# Minibinder mutants against a Tat pathway signal sequence

The target is the Tat (twin-arginine translocation) pathway signal sequence from Halobacteria.

Target sequence: MPSTTRRSFVATLAAAGFGGIAGCSALGSEDVPAGSLELVNRDTLPHEIAMEITDVGTEYEEDAREVVGDPIVPQPLTERRTTAILQADTTRTYEAIFTEPVWYTVRFTIDGEVVTEPDGKVSFYPGPRNDSSVAGEYLRAGVLENGEKTLVVAGTSNRGPFEQ

Starting binder: SEERETDEDGDLLIFIKLIKQEGNNLYFRIRVYAGRPLTDEEILLKLSRFLRKYVKKKYGYKRSKVFIVAYPKPDYNLVYVKVKRVN

Backbone model:
């Protein structure tokens, strides 16, 4: 069990600023490929999780929290949706959802309720970046065992479709 | 400005800033450092417990619903949180 679905990205480095090795535990997994969508329900009730790609861009403007630019992509990526109903204690991993080396903005709802602030959106870049300590990123949306709703832009060492 | 806090177990170093209050919603920007290897779920659960206590003590939110969005950074996790008052 510990070696198959729950591995964290272990570029975990001991404490920055405390005199230890820099870097603490990062959110993520070594097993999940970059560009995946992982849905997790640790609650005892079923939950509906929905995701929509609302925008793509070549850059992310952190102050405005917006993707900008017009990337070259083989097909339109916006308005793609994934909806799933997850039973208690279920994890589903959809690989190869975010396969283009672009910034994606996505919107999540869980049980019809937007998860992220202020408008339910999150932005991420699944491929490798020079300014990143991880090889790639994926999205994990879920419900914790206490019923709380979370969204993680998770790091991974598995480059997935971005293996070069 | 950011306030420096720790979770009840001393596993997380938390820098928290209120960025907006809108009706019954409080919005925080948080930097979280884990002092030891923790899974995503462990970090999020510890942070959730911290937040419920924090908003109860500081804002009088006796019952609350917490929504967490987390982003990895090189040395910490950047977290945006909405805490909704439940009456």
């Amino acid at each position: 069990m510990p070696s198959t679905t729950r591995r964290s990205f272990v570029a975990t480095l001991a404490a920055a600023g405390f005199g230890g090795i820099a870097g603490c535990s990062a959110l993520g997994s070594e097993d999940v490929p970059a560009g995946s969508l992982e849905l997790v329900n640790r609650d005892t009730l079923p939950h509906e999780i929905a995701m929509e790609i609302t925008d793509v861009g070549t850059e992310y403007e952190e102050d405005a929290r917006e993707v900008v630019g017009d990337p070259i992509v083989p097909q339109p990526l916006t308005e793609r949706r994934t909806t799933a109903i997850l039973q208690a204690d279920t994890t589903r991993t959809y690989e190869a959802i975010f396969t283009e080396p672009v910034w994606y903005t996505v919107r999540f709802t869980i049980d019809g309720e937007v998860v992220t602030e202020p408008d339910g959106k999150v932005s991420f870049y699944p491929g490798p970046r020079n300014d990143s300590s991880v090889a790639g990123e994926y999205l994990r949306a879920g419900v914790l065992e206490n019923g709380e709703k979370t969204l993680v832009v998770a790091g991974t060492s598995n480059r997935g479709p971005f293996e070069q | 400005s950011e306030e420096r806090e720790t979770d009840e177990d001393g596993d997380l170093l938390i820098f928290i800033k209120l960025i907006k209050q809108e009706g019954n919603n409080l919005y925080f920007r948080i930097r979280v450092y884990a002092g030891r290897p923790l899974t995503d779920e462990e970090i999020l659960l510890k942070l959730s417990r911290f937040l419920r206590k924090y908003v109860k003590k500081k804002y009088g939110y006796k019952r609350s619903k917490v929504f967490i969005v987390a982003y990895p950074k090189p040395d910490y996790n950047l977290v945006y949180v909405k805490v909704k008052r439940v009456n």

All structures and binding outcomes here are computed predictions, not measurements.

## R52K

Arg52, on the binder's helix, forms a salt bridge with target Glu148. Claim: the R52K mutant is a better binder than the starting design. Agree or disagree?

Agree, it is predicted to bind better, and it becomes the running best. Lys52 keeps the bridge, the pose shifts, and binder Arg49 gains a bridge to target Glu145. The shorter cation may let the helix sit more favorably against these acids.

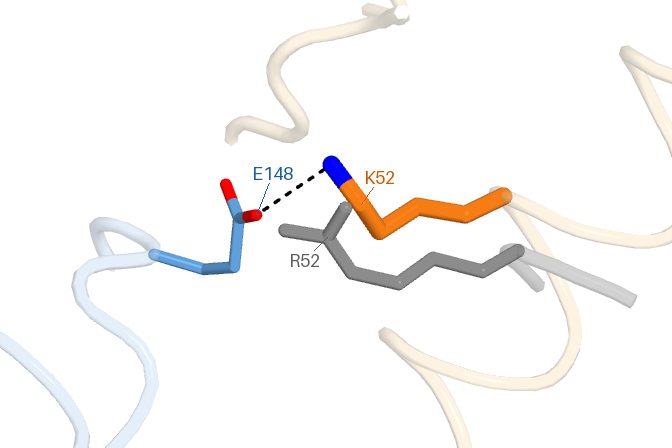
R52K beside target Glu148, with the old side chain gray, the new one orange and the target blue. Only one of the repeated predictions is pictured each time, with dashes for its possible hydrogen bonds; the text follows the consensus of the predictions, so the two can differ.

## A34S and L44P

Binder Ala34, in strand 3, has no stable target contact, while helix residue Leu44 rests against target Leu144 and Thr150. If I introduce A34S and L44P, does binding go down?

Yes, predicted binding drops. Ser34 finds no partner, and Pro44 keeps only Leu144 in a shifted pose. Proline may distort the helix and fill less space, although neither swap is tested alone.

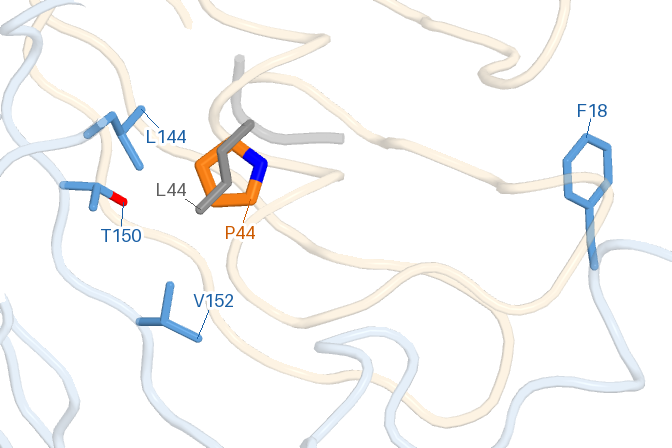
L44P with target Phe18, Leu144, Thr150 and Val152.

## L44I and S64H

Binder Leu44 meets target Leu144 and Thr150, and Ser64, in the binder's strand 4, grazes target Glu148. Do L44I and S64H improve complementarity at the interface?

No, predicted binding worsens greatly. Ile44 loses Thr150, His64 has no lasting contact, and the binder shifts, parting its Arg49 from target Glu145. Isoleucine branches close to the backbone and may fit this helical site poorly, but His64 could share the blame.

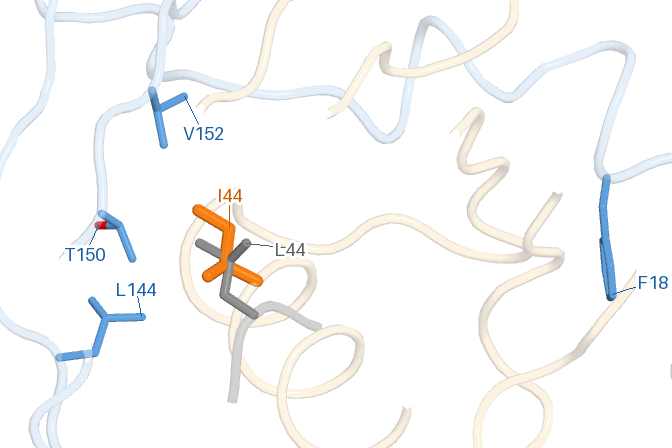
L44I with target Phe18, Leu144, Thr150 and Val152.

## E22I

Glu22, in the binder's strand 2, makes no consistent contact with the target. Claim: the E22I mutant binds better than the running best. Agree or disagree?

Disagree; the predictions are about equal, and Glu22 stays. Ile22 does not engage the target either, which probably explains why trading a charge for a hydrocarbon matters so little.

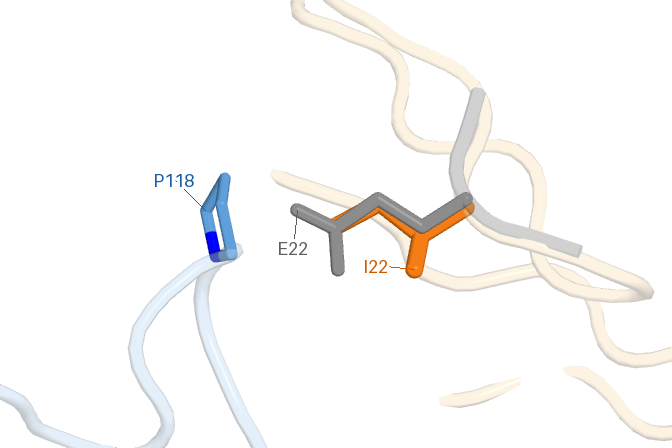
E22I shown with target Pro118.

## K52Y

Binder Lys52 pairs with the charge of target Glu148. If I introduce K52Y, does binding go down?

Yes, it is predicted to drop. Tyr52 lies against Glu148 and hydrogen-bonds to it, but the pose moves and binder Leu44 loses target Leu144. A bulky, neutral ring seems a poor substitute for a flexible cation here.

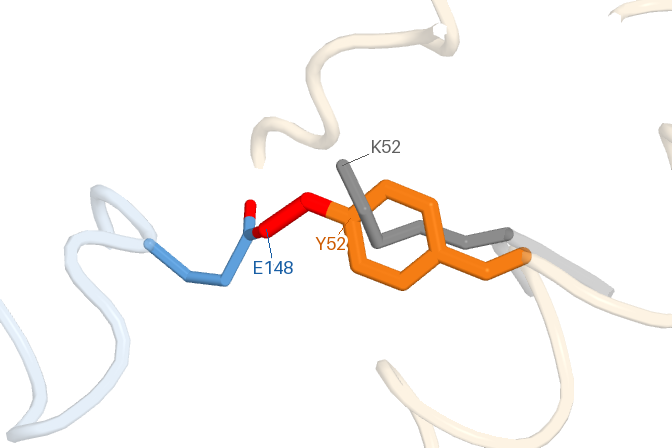
K52Y beside target Glu148.

## L45K

Leu45, on the binder's helix, lies against target Leu144, Glu145 and Asn146. Does L45K improve complementarity with the target?

No, modelled binding is far worse. Lys45 forms a salt bridge with Glu145 but gives up Leu144 and Asn146. In the shifted pose, binder Arg49 loses its own bridge to Glu145, and binder Ser48 loses target Asn146 and Glu148. The new charge pair appears merely to replace an existing one, at the cost of nonpolar packing and a hydrogen bond.

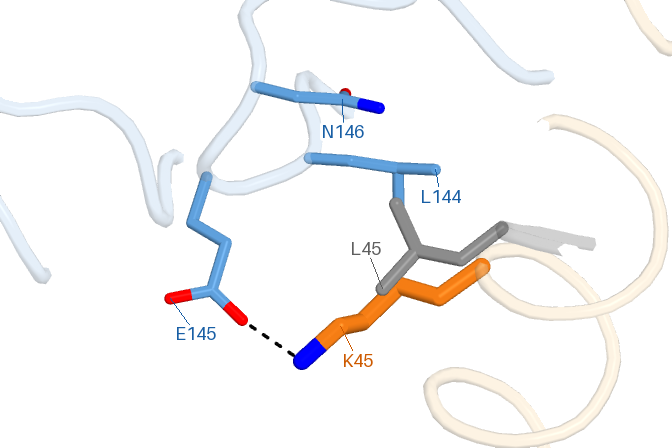
L45K with target Leu144, Glu145 and Asn146.

## D75Q

Asp75, in a binder loop, only brushes target Ala11. Claim: the D75Q mutant is a better binder than the running best. Agree or disagree?

Agree, predicted binding improves, and D75Q joins R52K in the running best. Gln75 just skims target Ala16 and Gly17, which explains little. Elsewhere, binder Tyr71 gains packing and a hydrogen bond with target Glu117, so the benefit may be indirect.

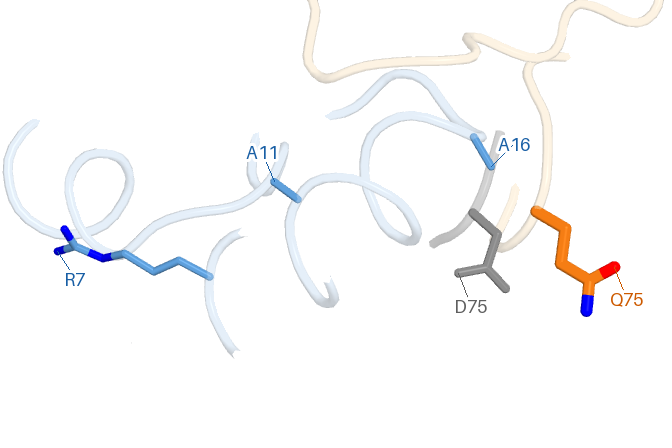
D75Q with target Arg7, Ala11 and Ala16.

## V32Y and V69Y

Binder Val32, in strand 3, has no regular target partner, whereas Val69, in strand 4, nestles against target Thr116, Glu117 and Leu151. If I introduce V32Y and V69Y, does binding go down?

Yes, computed binding drops sharply. Tyr32 leans on target Ser25 and hydrogen-bonds to its backbone, but Tyr69 keeps only a faint touch on Leu151. The pose shifts, and binder Tyr71 loses Glu117. Tyrosine is probably too large for the space Val69 fills, though the effects of the swaps cannot be separated.

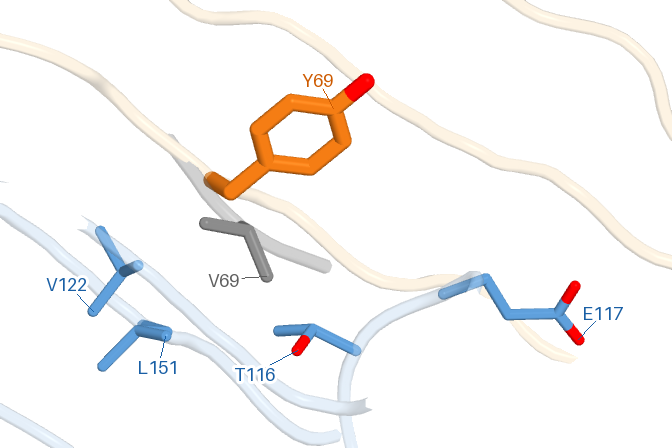
V69Y with target Thr116, Glu117, Val122 and Leu151.

## F67D

Phe67, in the binder's strand 4, spreads over target Glu113, Val115 and Lys149. Does F67D improve complementarity at the interface?

No, predicted binding worsens. Asp67 touches only Lys149 and forms no salt bridge with it. As the pose shifts, the binder's helix also loses contacts with target Phe18, Glu145 and Glu148. A small acid likely cannot cover the surface the ring does, and Glu113 may repel it.

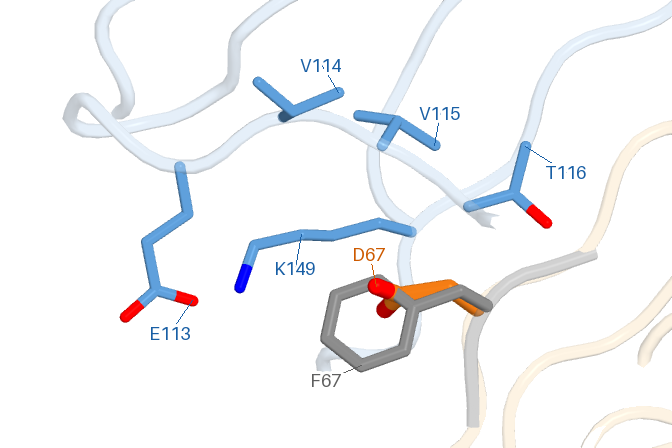
F67D with target Glu113, Val114, Val115, Thr116 and Lys149.

## K52H and F67L

Binder Lys52 bridges to target Glu148, and binder Phe67 covers target Glu113, Val115 and Lys149. Claim: the mutant with K52H and F67L binds better than the running best. Agree or disagree?

Disagree; it is expected to bind worse. His52 offers Glu148 a hydrogen bond in place of the salt bridge. Leu67 keeps Val115 and Lys149 but loses Glu113, as does binder Lys84. Either the mostly neutral histidine or the smaller leucine could be responsible, or both.

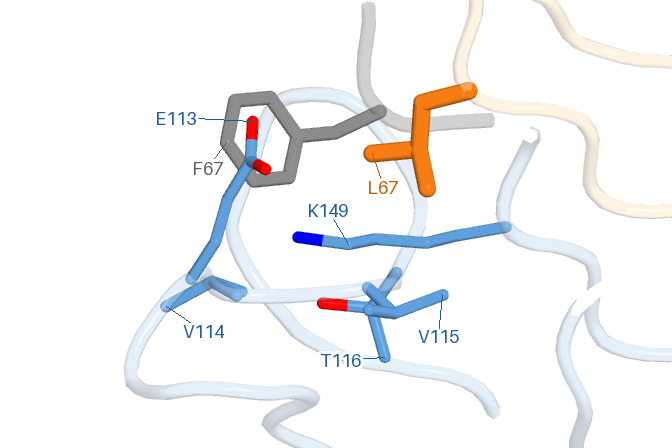
F67L with target Glu113, Val114, Val115, Thr116 and Lys149.

## L44K

In the running best, binder Leu44 sits among target Phe18, Leu144 and Thr150. If I introduce L44K, does binding go down?

Yes, predicted binding falls steeply. The mutant cannot be placed reliably on the target, so its contacts are unknown. The likely problem is the cost of burying a charge in a largely nonpolar patch.

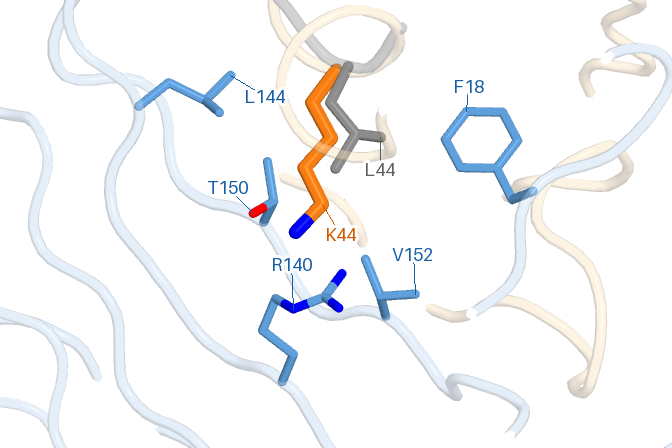
L44K laid onto the earlier design's pose, with target Phe18, Arg140, Leu144, Thr150 and Val152.

## V69H

Binder Val69 fits against target Thr116, Glu117 and Leu151. Does V69H improve complementarity with the target?

No, modelled binding is much worse. His69 keeps those neighbors and even adds a hydrogen bond to the Glu117 backbone, but the pose shifts, and binder Ile43 and Asn77 lose target Phe18. As with tyrosine, making room for a ring may unseat other parts of the binder.

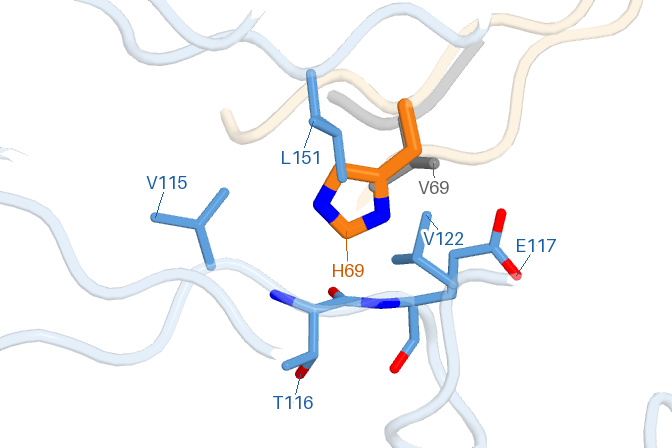
V69H with target Val115, Thr116, Glu117, Val122 and Leu151.

## A70M and K82R

Binder Ala70, in strand 4, touches target Phe18 and pairs its backbone with target Leu151 and Val153. Binder Lys82, in strand 5, scarcely reaches target Val114. Claim: the mutant with A70M and K82R binds better than the running best. Agree or disagree?

Agree, it is predicted to bind far better, and both swaps enter the running best. Met70 keeps the backbone pairing and packs against target Val152 instead of Phe18. Arg82 hydrogen-bonds to the Val114 backbone and forms a salt bridge with target Glu117. The pose shifts, shedding some contacts but bringing binder Ile19 and Tyr80 onto target Pro118. Methionine's nonpolar reach and arginine's broad charged tip may both help, but neither can be credited alone.

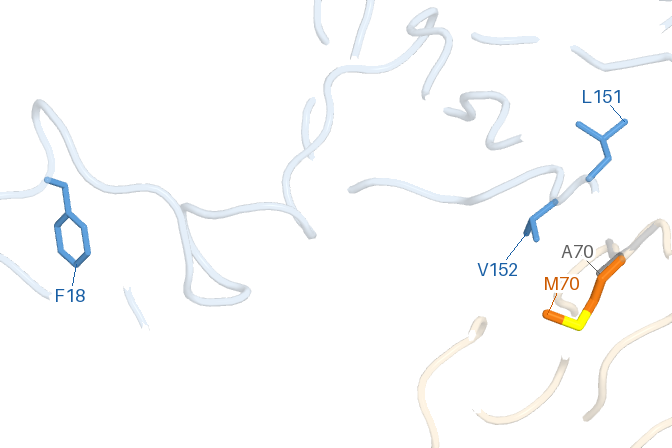
A70M with target Phe18, Leu151 and Val152.

## F67D and Y80F

Binder Phe67 still covers target Glu113, Val115 and Lys149, while Tyr80, in the binder's strand 5, rests on target Glu117 and Pro118. If I introduce F67D and Y80F, does binding go down?

Yes, predicted binding drops. Asp67 keeps only Val115, Phe80 keeps only Glu117, and binder Lys65 loses its bridge to target Glu113. Since F67D alone is unfavorable in an earlier background, it probably contributes here. The share due to Y80F is unclear.

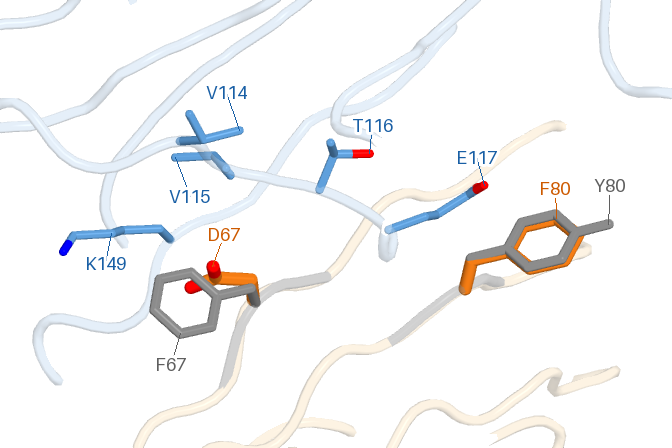
F67D and Y80F, with the old binder laid onto the new pose, near target Val114, Val115, Thr116, Glu117 and Lys149.

## I68Q

Ile68, in the binder's strand 4, makes backbone hydrogen bonds with target Lys149 and Leu151. Does I68Q improve complementarity at the interface?

No, computed binding worsens. Gln68 keeps those bonds, yet binder Ile19 loses target Pro118, and target Glu117 loses its packing with binder Val69 and its bridge to binder Arg82. The local contacts do not explain this. Isoleucine's preference for strands may help hold the binder's sheet in shape.

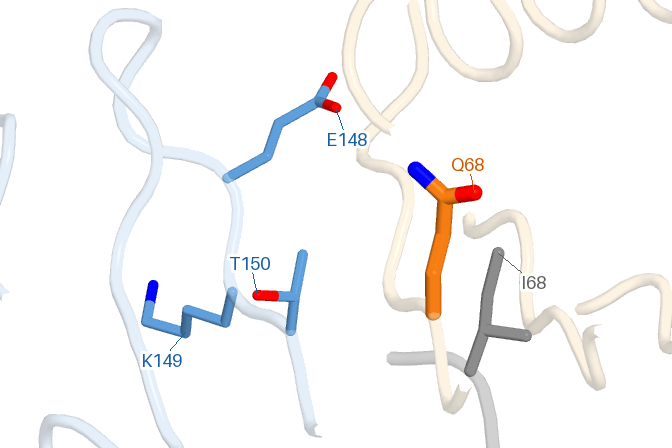
I68Q with target Glu148, Lys149 and Thr150.

## V69I

Binder Val69 now contacts target Thr116, Glu117, Val122 and Leu151. Claim: the V69I mutant is a better binder than the running best. Agree or disagree?

Disagree; it is predicted to bind far worse. Ile69 keeps all of these except Glu117, while binder Ile19 loses target Pro118 and binder Pro72 trades target Val152 for Val153. Such modest changes do not fully account for the drop, but the site may be too tight for even an extra carbon.

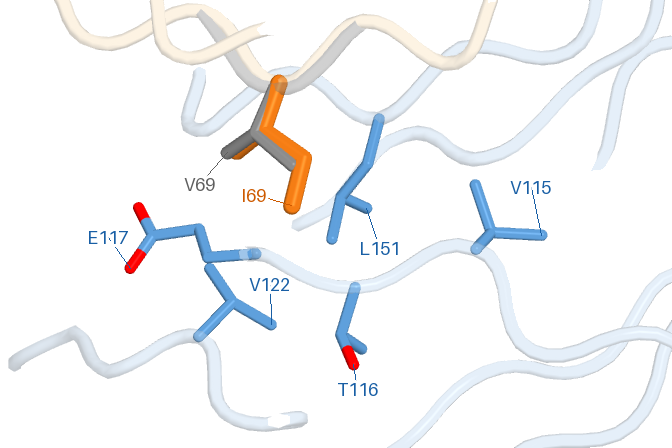
V69I, with the old binder laid onto the new pose, among target Val115, Thr116, Glu117, Val122 and Leu151.

## R52K, D75Q, A70M and K82R together

The best design overall carries R52K, D75Q, A70M and K82R. It is predicted to bind far better than the start, with a confidently modelled interface.

Final binder: SEERETDEDGDLLIFIKLIKQEGNNLYFRIRVYAGRPLTDEEILLKLSRFLKKYVKKKYGYKRSKVFIVMYPKPQYNLVYVRVKRVN

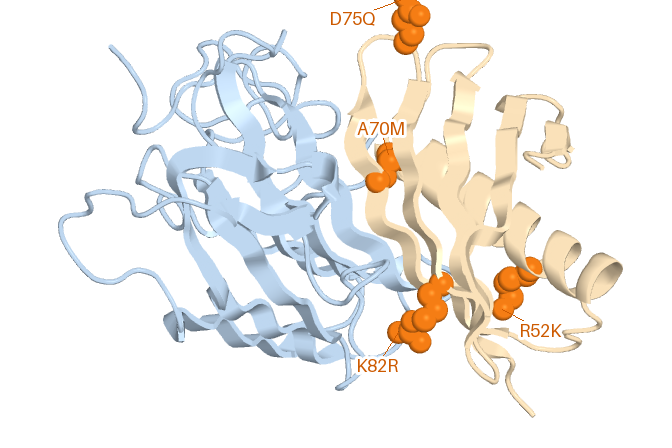
The whole final complex, with the target pale blue, the binder pale orange and the side chains that differ from the start as orange spheres.

## What does this target want from a binder?

The predictions favor a binder strand, positions 66 to 70, whose backbone pairs with target Lys149, Leu151 and Val153. Along it they prefer a broad aromatic ring at 67, isoleucine over glutamine at 68, and a compact valine at 69. Every mutant with a larger residue at 69 fares far worse. Binder Met70 and Arg82 are favored as a pair, reaching target Val152, Val114 and Glu117, and glutamine is preferred to aspartate at loop position 75 for less clear reasons.

On the binder's helix, the predictions favor leucines at 44 and 45 against target Leu144, flanked by complementary charges. Binder Asp40 and Glu41 meet target Arg140 and Arg42, while binder Arg49 and Lys52 meet target Glu145 and Glu148. Lysine is the best residue tried at 52.

They disfavor lysine in place of either leucine, an acid at 67 and tyrosine at 52. Proline and isoleucine at 44 also look risky, though each appears only alongside another swap. As L45K and V69H suggest, a new salt bridge or hydrogen bond is not expected to pay off when it disturbs the packing elsewhere.